Biochemist: The target is the bacterial protein LivF6: MTVLLELDNITAGYGKAPILHDICLNLDKGEIVCIIGPNGAGKSTVLRTVAGQLQPSRGTMAFKGRDLTCLSIAQRGRKGLIFIPQGMNIFPNLTVIENLEIAGALMKDSRALNAAVKEILQHYPMLDKKKNAFGRTLSGGERQVLALSRTRMLKPDLVLLDEPSLGLAPLVVDFIFDEIKEMGKGGSSVLLVEQNARKGLSVSHRGYVLELGRNRLTGTGAELLQSDEVRRLYLGG

The starting binder is a 115-residue nanobody: QLQLVESGGGLVQAGGSMRLSCAASRNVITLPVGWHRQAPGKQRELVAKIELMKTDYADSVKGRFTISRDNTKNTVYLQMNSLKVEDTAVYYCAAGRGNGPFTYWGQGTQVTVSS

Predicted complex (target, then binder):
């Protein structure tokens, strides 16, 4: 097992009031790891800190054995780290094809980009059907599939996912979580924040429970699903 | 680096109870933590280990000892009940990574069980 991401006592926040307090988290190559906890627990703040949108005031972060804290968002991306945020995570005024082309803009060869876009559309018939439609016209599920399709184009080492199933119908949720599992099988590792703790933990090898910006519990997905404390607080009993 | 400090040892009558504490200088939630003991003239032995939510115990202490942790205090505990003279030893807190050796050790705390 090779450690891919390691946070060691990370303290971070906006302005003078930290949101994260001495957070420790690790993730091995090929793992899907889920962060759960109540609203305001700091879950998305962990993702933003790893992505480079927020600088920690204390602690260290290592990715592929290298310190992340001095790297820009763009440098982290070039090292194989992709962040897919909550909400409008596509370009609403660009077509589906244009969204894919922008995702692949750093590819050196226009033929490779065209082939990658073609492969995505072949893999996701729902996107192919709407390839000339603007992103703003997509359903929430279609938008999320488009956002996730960029991981197939870029083949990152680590994907940070912020509530990818939020607001989606149950069958779409199942599809999104199946795609997340396929990322792991395809060689990407995933750090996932989910409000749906049962679904998030079910697809995850391990999980972390955060509360008030601090580590509360950690275990395998199975251990946490069977924990009396987790069941009572986050799984409805 | 990580420092571990044991406390709570001392003298206790057979049949009694005692709780050992291991205070860590940093958050140890991601590390396996174990209690070991070394009786005079014997090799150090693992008594109890906690890793994630899983606990493991030596056969000689099963049912009598309980390991637990409080991540808000960076502290790991060993609750020892129904103590026997054979439990007399120096108890060490240790931390490591995964299935590898324990690499961080405390100074130890003496537990003496009198008949």
């Amino acid at each position: 097992m090779t450690v891919l991401l390691e946070l060691d006592n990370i303290t971070a926040g906006y302005g003078k009031a930290p949101i994260l307090h001495d957070i420790c988290l690790n993730l091995d190559k090929g793992e899907i790891v889920c962060i759960i906890g109540p609203n305001g627990a700091g879950k998305s703040t962990v993702l933003r800190t790893v992505a480079g949108q927020l600088q920690p005031s204390r602690g260290t972060m290592a990715f592929k054995g290298r310190d992340l804290t001095c790297l820009s968002i763009a440098q982290r991306g070039r090292k194989g780290l992709i962040f897919i945020p909550q909400g409008m995570n596509i370009f609403p005024n660009l077509t589906v094809i244009e969204n894919l082309e922008i995702a692949g803009a750093l590819m050196k060869d226009s033929r490779a980009l065209n082939a990658a876009v073609k492969e995505i559309l072949q893999h996701y018939p729902m996107l192919d059907k709407k390839k000339n439609a603007f992103g703003r016209t997509l359903s929430g599920g279609e938008r999320q599939v488009l956002a996730l399709s960029r991981t197939r184009m870029l083949k990152p080492d680590l994907v940070l996912l912020d509530e990818p199933s939020l607001g989606l119908a149950p069958l779409v949720v199942d599809f999104i979580f199946d795609e997340i599992k396929e990322m792991g099988k395809g060689g990407s590792s995933v750090l996932l924040v989910e409000q749906n703790a049962r679904k998030g933990l079910s697809v995850s090898h391990r999980g972390y429970v955060l509360e008030l910006g601090r580590n509360r519990l950690t275990g395998t997905g199975a251990e946490l699903l069977q924990s009396d404390e987790v069941r009572r607080l986050y799984l409805g009993g | 680096q990580l420092q571990l400090v044991e406390s709570g040892g001392g003298l206790v009558q057979a049949g009694g109870s005692m709780r050992l504490s291991c205070a860590a200088s940093r958050n140890v939630i991601t590390l396996p933590v174990g209690w070991h003991r070394q009786a005079p003239g014997k090799q150090r032995e693992l008594v109890a280990k906690i890793e994630l939510m899983k606990t493991d115990y030596a056969d000689s202490v099963k049912g009598r000892f309980t390991i637990s942790r409080d991540n808000t205090k960076n502290t790991v505990y060993l609750q020892m009940n129904s103590l026997k003279v054979e439990d007399t030893a120096v108890y060490y807190c240790a931390a490591g990574r995964g299935n590898g050796p324990f690499t961080y050790w405390g100074q130890g705390t003496q537990v003496t069980v009198s008949s």

How does it sit on the target?

Structural biologist: The structures and binding effects I describe may be plausible, but all are computed rather than measured. Numbering runs sequentially along each chain, not by an antibody scheme.

The nanobody lies mainly against the target's strands. In its CDR1 loop, Arg26 forms a salt bridge with target Asp8, Asn27 makes hydrogen bonds, and Ile29 and Thr30 supply packing. In CDR2, Leu52 and Met53 cover target Gly219, with Met53 reaching a helix. Framework Asn71 hydrogen-bonds to the backbone of target Arg216. This design is our first parent, the one against which mutations are judged.

Biochemist: What does Met53 to Asn do in CDR2?

Structural biologist: It is predicted to impair binding severely. Methionine lies against target Gly219, Glu223 and Leu224, whereas the asparagine variant has no reliable placement. A short, polar amide probably cannot replace that long, nonpolar reach.

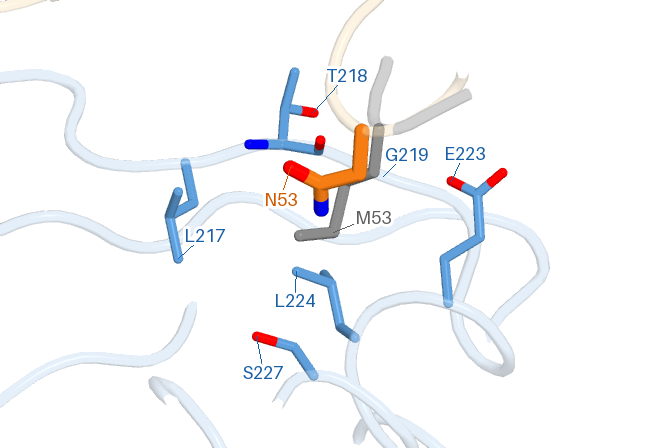
Met53 to Asn, overlaid on the parent's pose, with the old side chain gray, the new one orange and target residues, including Gly219, Glu223 and Leu224, blue. Dashes in these pictures mark polar contacts in a single prediction; a bond that most other predictions lack is treated as absent in the text.

Biochemist: And Arg26 to Lys, in CDR1?

Structural biologist: Predicted affinity is essentially unchanged. Lysine still touches target Asn9 but loses arginine's salt bridge to Asp8, which suggests the bridge contributes little. The parent keeps Arg26.

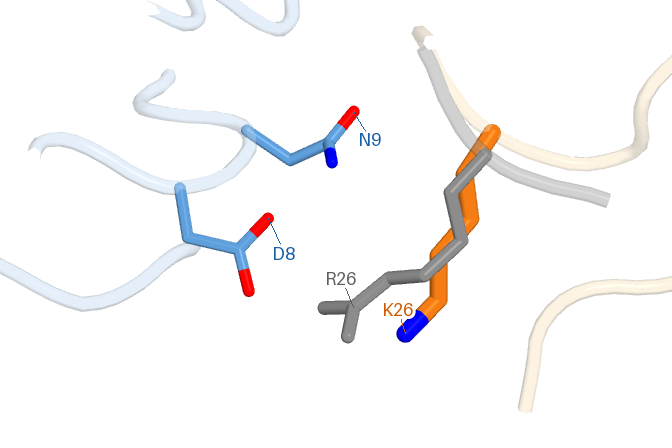
Arg26 to Lys, beside target Asp8 and Asn9.

Biochemist: How does Met53 to Leu fare?

Structural biologist: The modelled interface deteriorates sharply, leaving the nanobody's position uncertain. Leucine is hydrophobic too, but shorter and branched, so I infer that fitting against target Gly219, Glu223 and Leu224 depends on shape as well as greasiness.

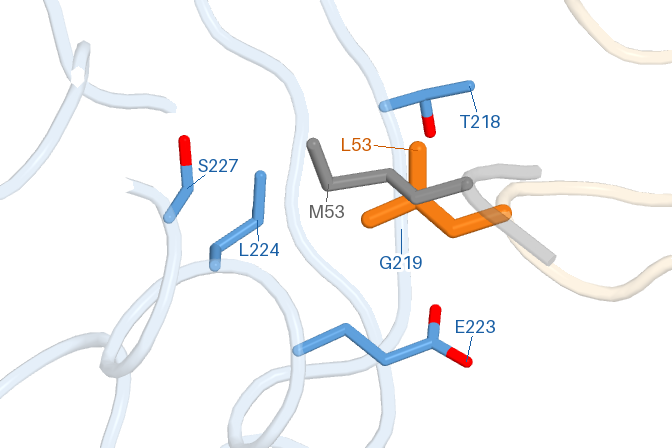
Met53 to Leu, near target Gly219, Glu223 and Leu224.

Biochemist: What about Thr30 to Ala in CDR1?

Structural biologist: By the model, that variant is far less likely to bind. Threonine nestles against target Cys24, Leu25 and Tyr208, and with alanine no dependable arrangement emerges. Removing the hydroxyl and methyl groups may leave that patch underfilled.

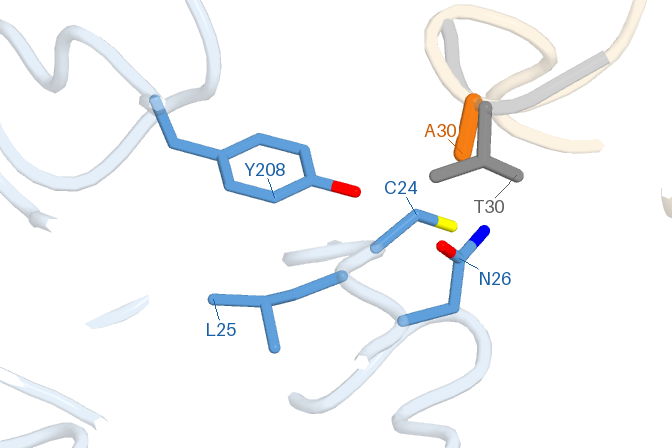
Thr30 to Ala, with target Cys24, Leu25 and Tyr208.

Biochemist: Back in CDR2, what happens with Leu52 to Glu?

Structural biologist: Predicted affinity decreases steeply. Leucine rests on target Gly219, while the glutamate variant cannot be placed with confidence. Glycine leaves its backbone exposed for close packing, and burying a carboxylate there would probably be costly.

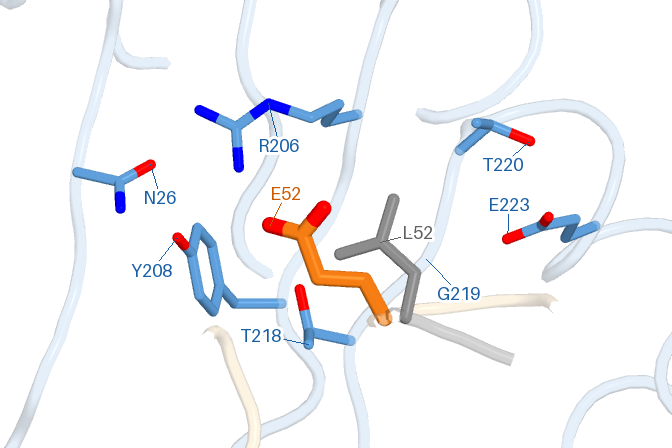
Leu52 to Glu, overlaid on the parent's pose, near target Arg206, Gly219 and Glu223.

Biochemist: And Thr30 to Pro?

Structural biologist: It is predicted to be very harmful. Threonine's fit against target Cys24, Leu25 and Tyr208 gives way to an ill-defined complex. Proline restricts the backbone and, like alanine, lacks threonine's hydroxyl-bearing branch, and either could matter. The starting design remains the parent.

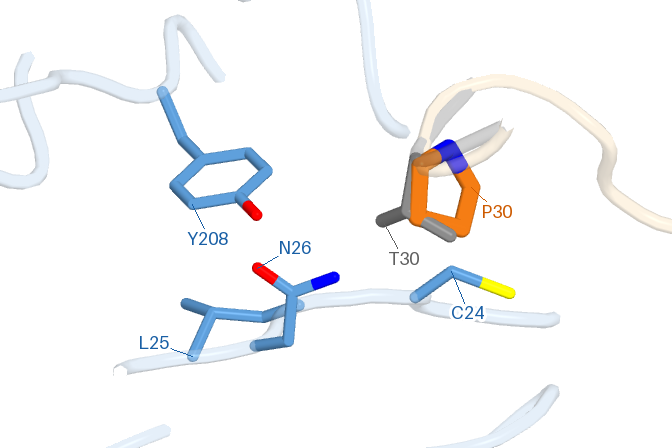
Thr30 to Pro, overlaid on the parent's pose, by target Cys24, Leu25 and Tyr208.

Biochemist: What does Gly98 to Arg do in CDR3?

Structural biologist: It is predicted to improve binding, and this variant becomes the parent. Glycine has no lasting contact, but arginine hydrogen-bonds to target Asn26 and forms a salt bridge with Asp28. Those gains seem to outweigh the nearby positive charge of target Arg206. The backbone of binder Met53 also gains a hydrogen bond to target Glu223.

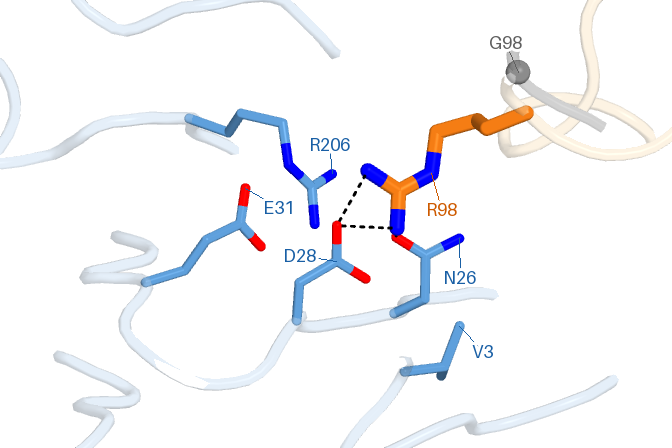
Gly98 to Arg, with target Asn26, Asp28 and Arg206.

Biochemist: Then Arg98 to Ser?

Structural biologist: Predicted affinity decreases, so Arg98 stays. Serine escapes the like charge of target Arg206 but gives up the bonds to Asn26 and Asp28. As with glycine, it apparently lacks the reach and charge to engage them.

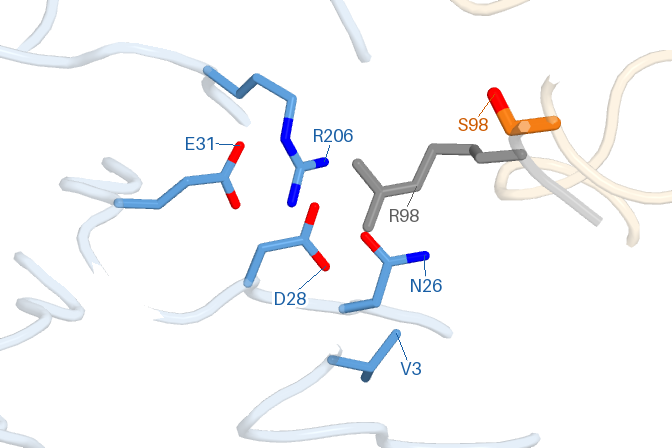
Arg98 to Ser, with target Asn26, Asp28 and Arg206.

Biochemist: How about Met53 to Tyr?

Structural biologist: The modelled interface deteriorates badly. In this parent, methionine touches target Gly219, Glu223, Leu224 and Ser227, but tyrosine yields no trustworthy pose. Its large, rigid ring may not fit where a flexible chain does.

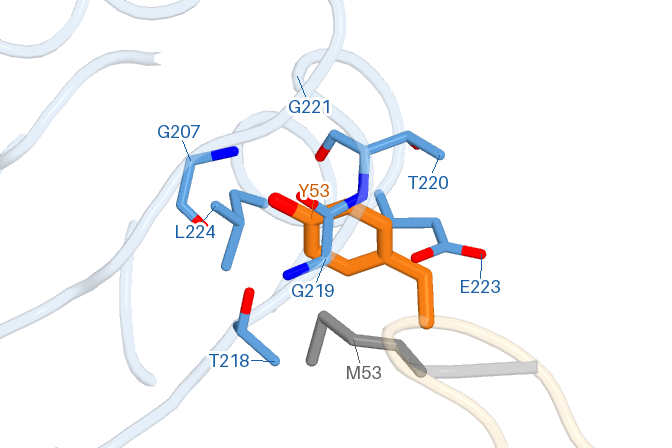
Met53 to Tyr, overlaid on the parent's pose, near target Gly219, Glu223 and Leu224.

Biochemist: What comes of Val28 to Ile in CDR1?

Structural biologist: This step is predicted to be helpful, and Ile28 joins Arg98 in the parent. Neither valine nor isoleucine makes a persistent contact with the target, so the contacts don't explain the gain. The extra carbon might help support the loop.

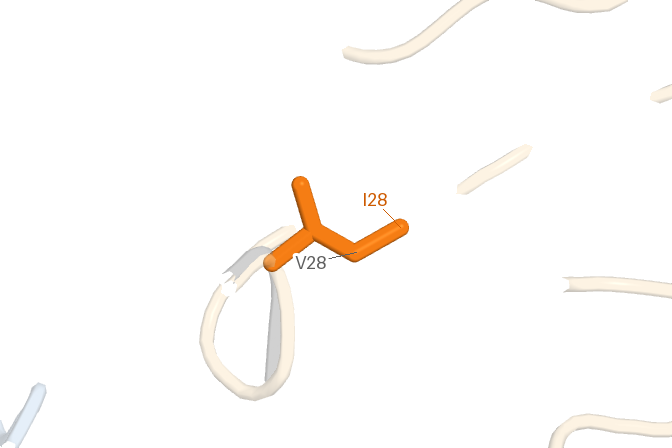
Val28 to Ile, with no target residue close enough to draw.

Biochemist: And next door, Ile29 to Trp?

Structural biologist: That nanobody is much less likely to bind, by the model. Isoleucine sits against target Asn215, Leu217 and Thr218, whereas tryptophan leaves the docking unresolved. The indole is probably too bulky for that stretch of strand.

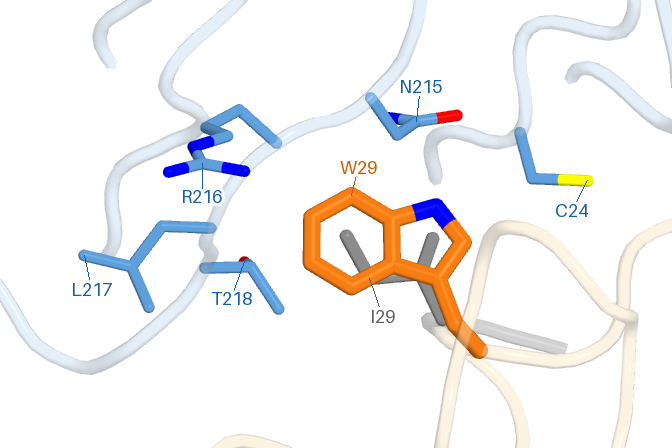
Ile29 to Trp, beside target Asn215, Leu217 and Thr218.

Biochemist: What does Met53 to Val do?

Structural biologist: It is predicted to impair binding. Valine still touches target Gly219 and Glu223, but loses Leu224, Ser227 and the backbone hydrogen bond to Glu223. Elsewhere, binder Thr30 parts from target Tyr208, binder Leu52 from target Gly219, and binder Arg98 loses its hydrogen bond to target Asn26. The shorter side chain seems to alter how the whole nanobody sits.

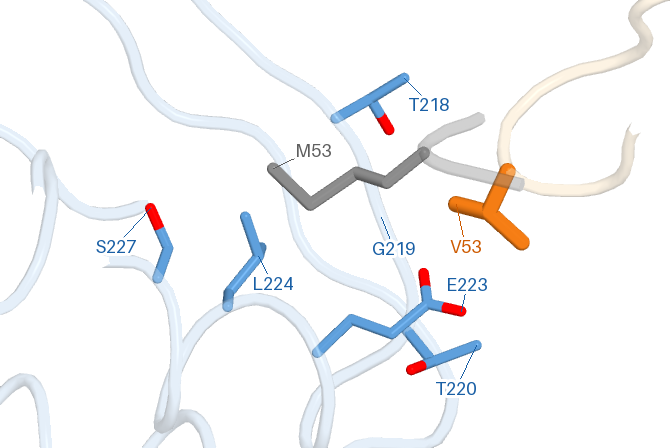
Met53 to Val, with target Gly219, Glu223, Leu224 and Ser227.

Biochemist: And Met53 to Asn, on the present parent?

Structural biologist: Predicted affinity again decreases greatly. This time there is a pose to inspect: asparagine hydrogen-bonds to the backbone of target Thr218, but methionine's contacts are gone, and binder Leu52 leaves target Gly219. The polar bond appears to be poor compensation for that packing.

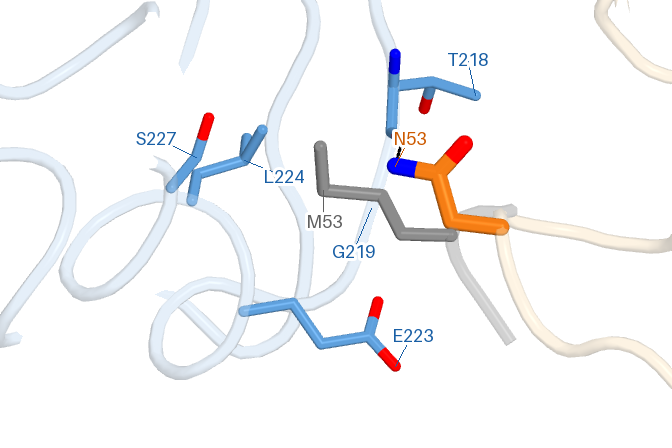
Met53 to Asn, near target Thr218, Gly219 and Glu223.

Biochemist: What about Met53 to His?

Structural biologist: The modelled interface deteriorates, and Met53 stays. Like valine, histidine keeps contact with target Gly219 and Glu223 but loses Leu224, Ser227 and the backbone hydrogen bond. Binder Leu52 again comes off target Gly219. The ring seems to cover only part of methionine's footprint.

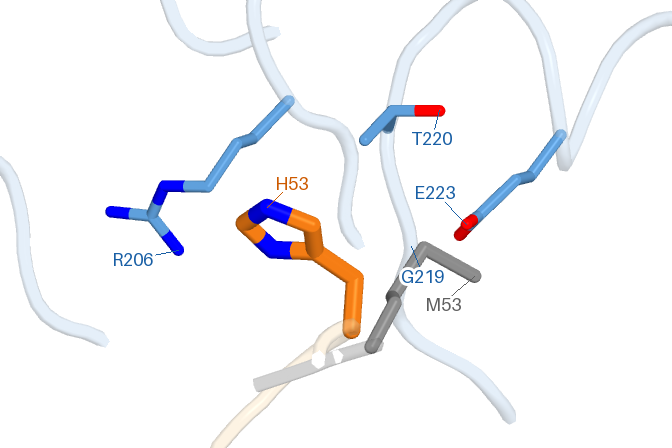
Met53 to His, with the parent overlaid on the new pose, near target Gly219 and Glu223.

Biochemist: In CDR1, how does Asn27 to Tyr fare?

Structural biologist: It is predicted to be highly harmful, so the parent is unchanged. Asparagine hydrogen-bonds to target Asn215 and the backbone of Asp22 while touching Cys24. With tyrosine, no convincing complex forms, perhaps because a long aromatic side chain cannot reproduce the small amide's bonding geometry.

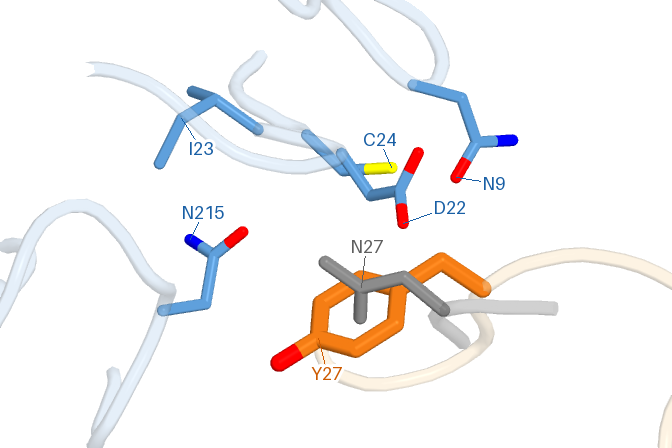
Asn27 to Tyr, with target Asp22, Cys24 and Asn215.

Biochemist: And Pro32 to Arg, in the same loop?

Structural biologist: Predicted affinity increases greatly, and the mutation is kept. Neither proline nor arginine consistently touches the target, so the effect looks indirect. Binder Ile29 gains contact with target Cys24 and binder Thr30 with target Asn26, while binder Arg26 loses its contact with target Asn9. Removing proline may let CDR1 settle better, though this step cannot separate that from adding arginine.

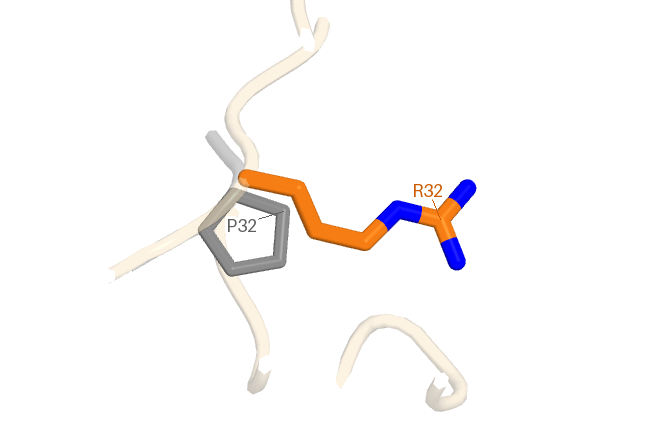
Pro32 to Arg, with no target residue close enough to draw.

Biochemist: Which design comes out best overall?

Structural biologist: The one combining Val28 to Ile, Pro32 to Arg and Gly98 to Arg: QLQLVESGGGLVQAGGSMRLSCAASRNIITLRVGWHRQAPGKQRELVAKIELMKTDYADSVKGRFTISRDNTKNTVYLQMNSLKVEDTAVYYCAAGRRNGPFTYWGQGTQVTVSS

By the model, it is far more likely to bind than the start, and its interface is confidently predicted. Here binder Arg98 forms salt bridges with target Asp28 and Glu31, and binder Arg97 with target Glu6. Binder Leu52 and Arg98 both lean on target Arg206, and framework Thr72 touches target Arg216.

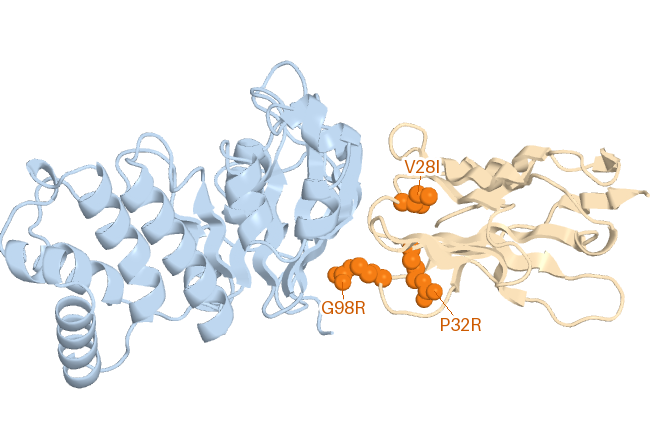
The whole final complex, with the target pale blue, the binder pale orange and side chains that differ from the start as orange spheres.

Biochemist: So what does this target want from a binder?

Structural biologist: The predictions favor a closely fitted CDR1: a small amide at 27 to bond with target Asp22 and Asn215, a moderate aliphatic side chain at 29 against target Asn215, Leu217 and Thr218, and threonine at 30 against target Cys24 and Leu25. In CDR2, they favor nonpolar leucine at 52 over target Gly219 and long, flexible methionine at 53 reaching the helix. In CDR3, they favor a long, positive side chain at 98 facing target Asp28 and Glu31. Binder Ile28 and Arg32 seem to help indirectly, and position 26 accepts either arginine or lysine.

They argue against large aromatics at 27 and 29, alanine or proline at 30, proline at 32, glutamate at 52, small residues at 98, and every replacement tried for Met53, even one as similar as leucine.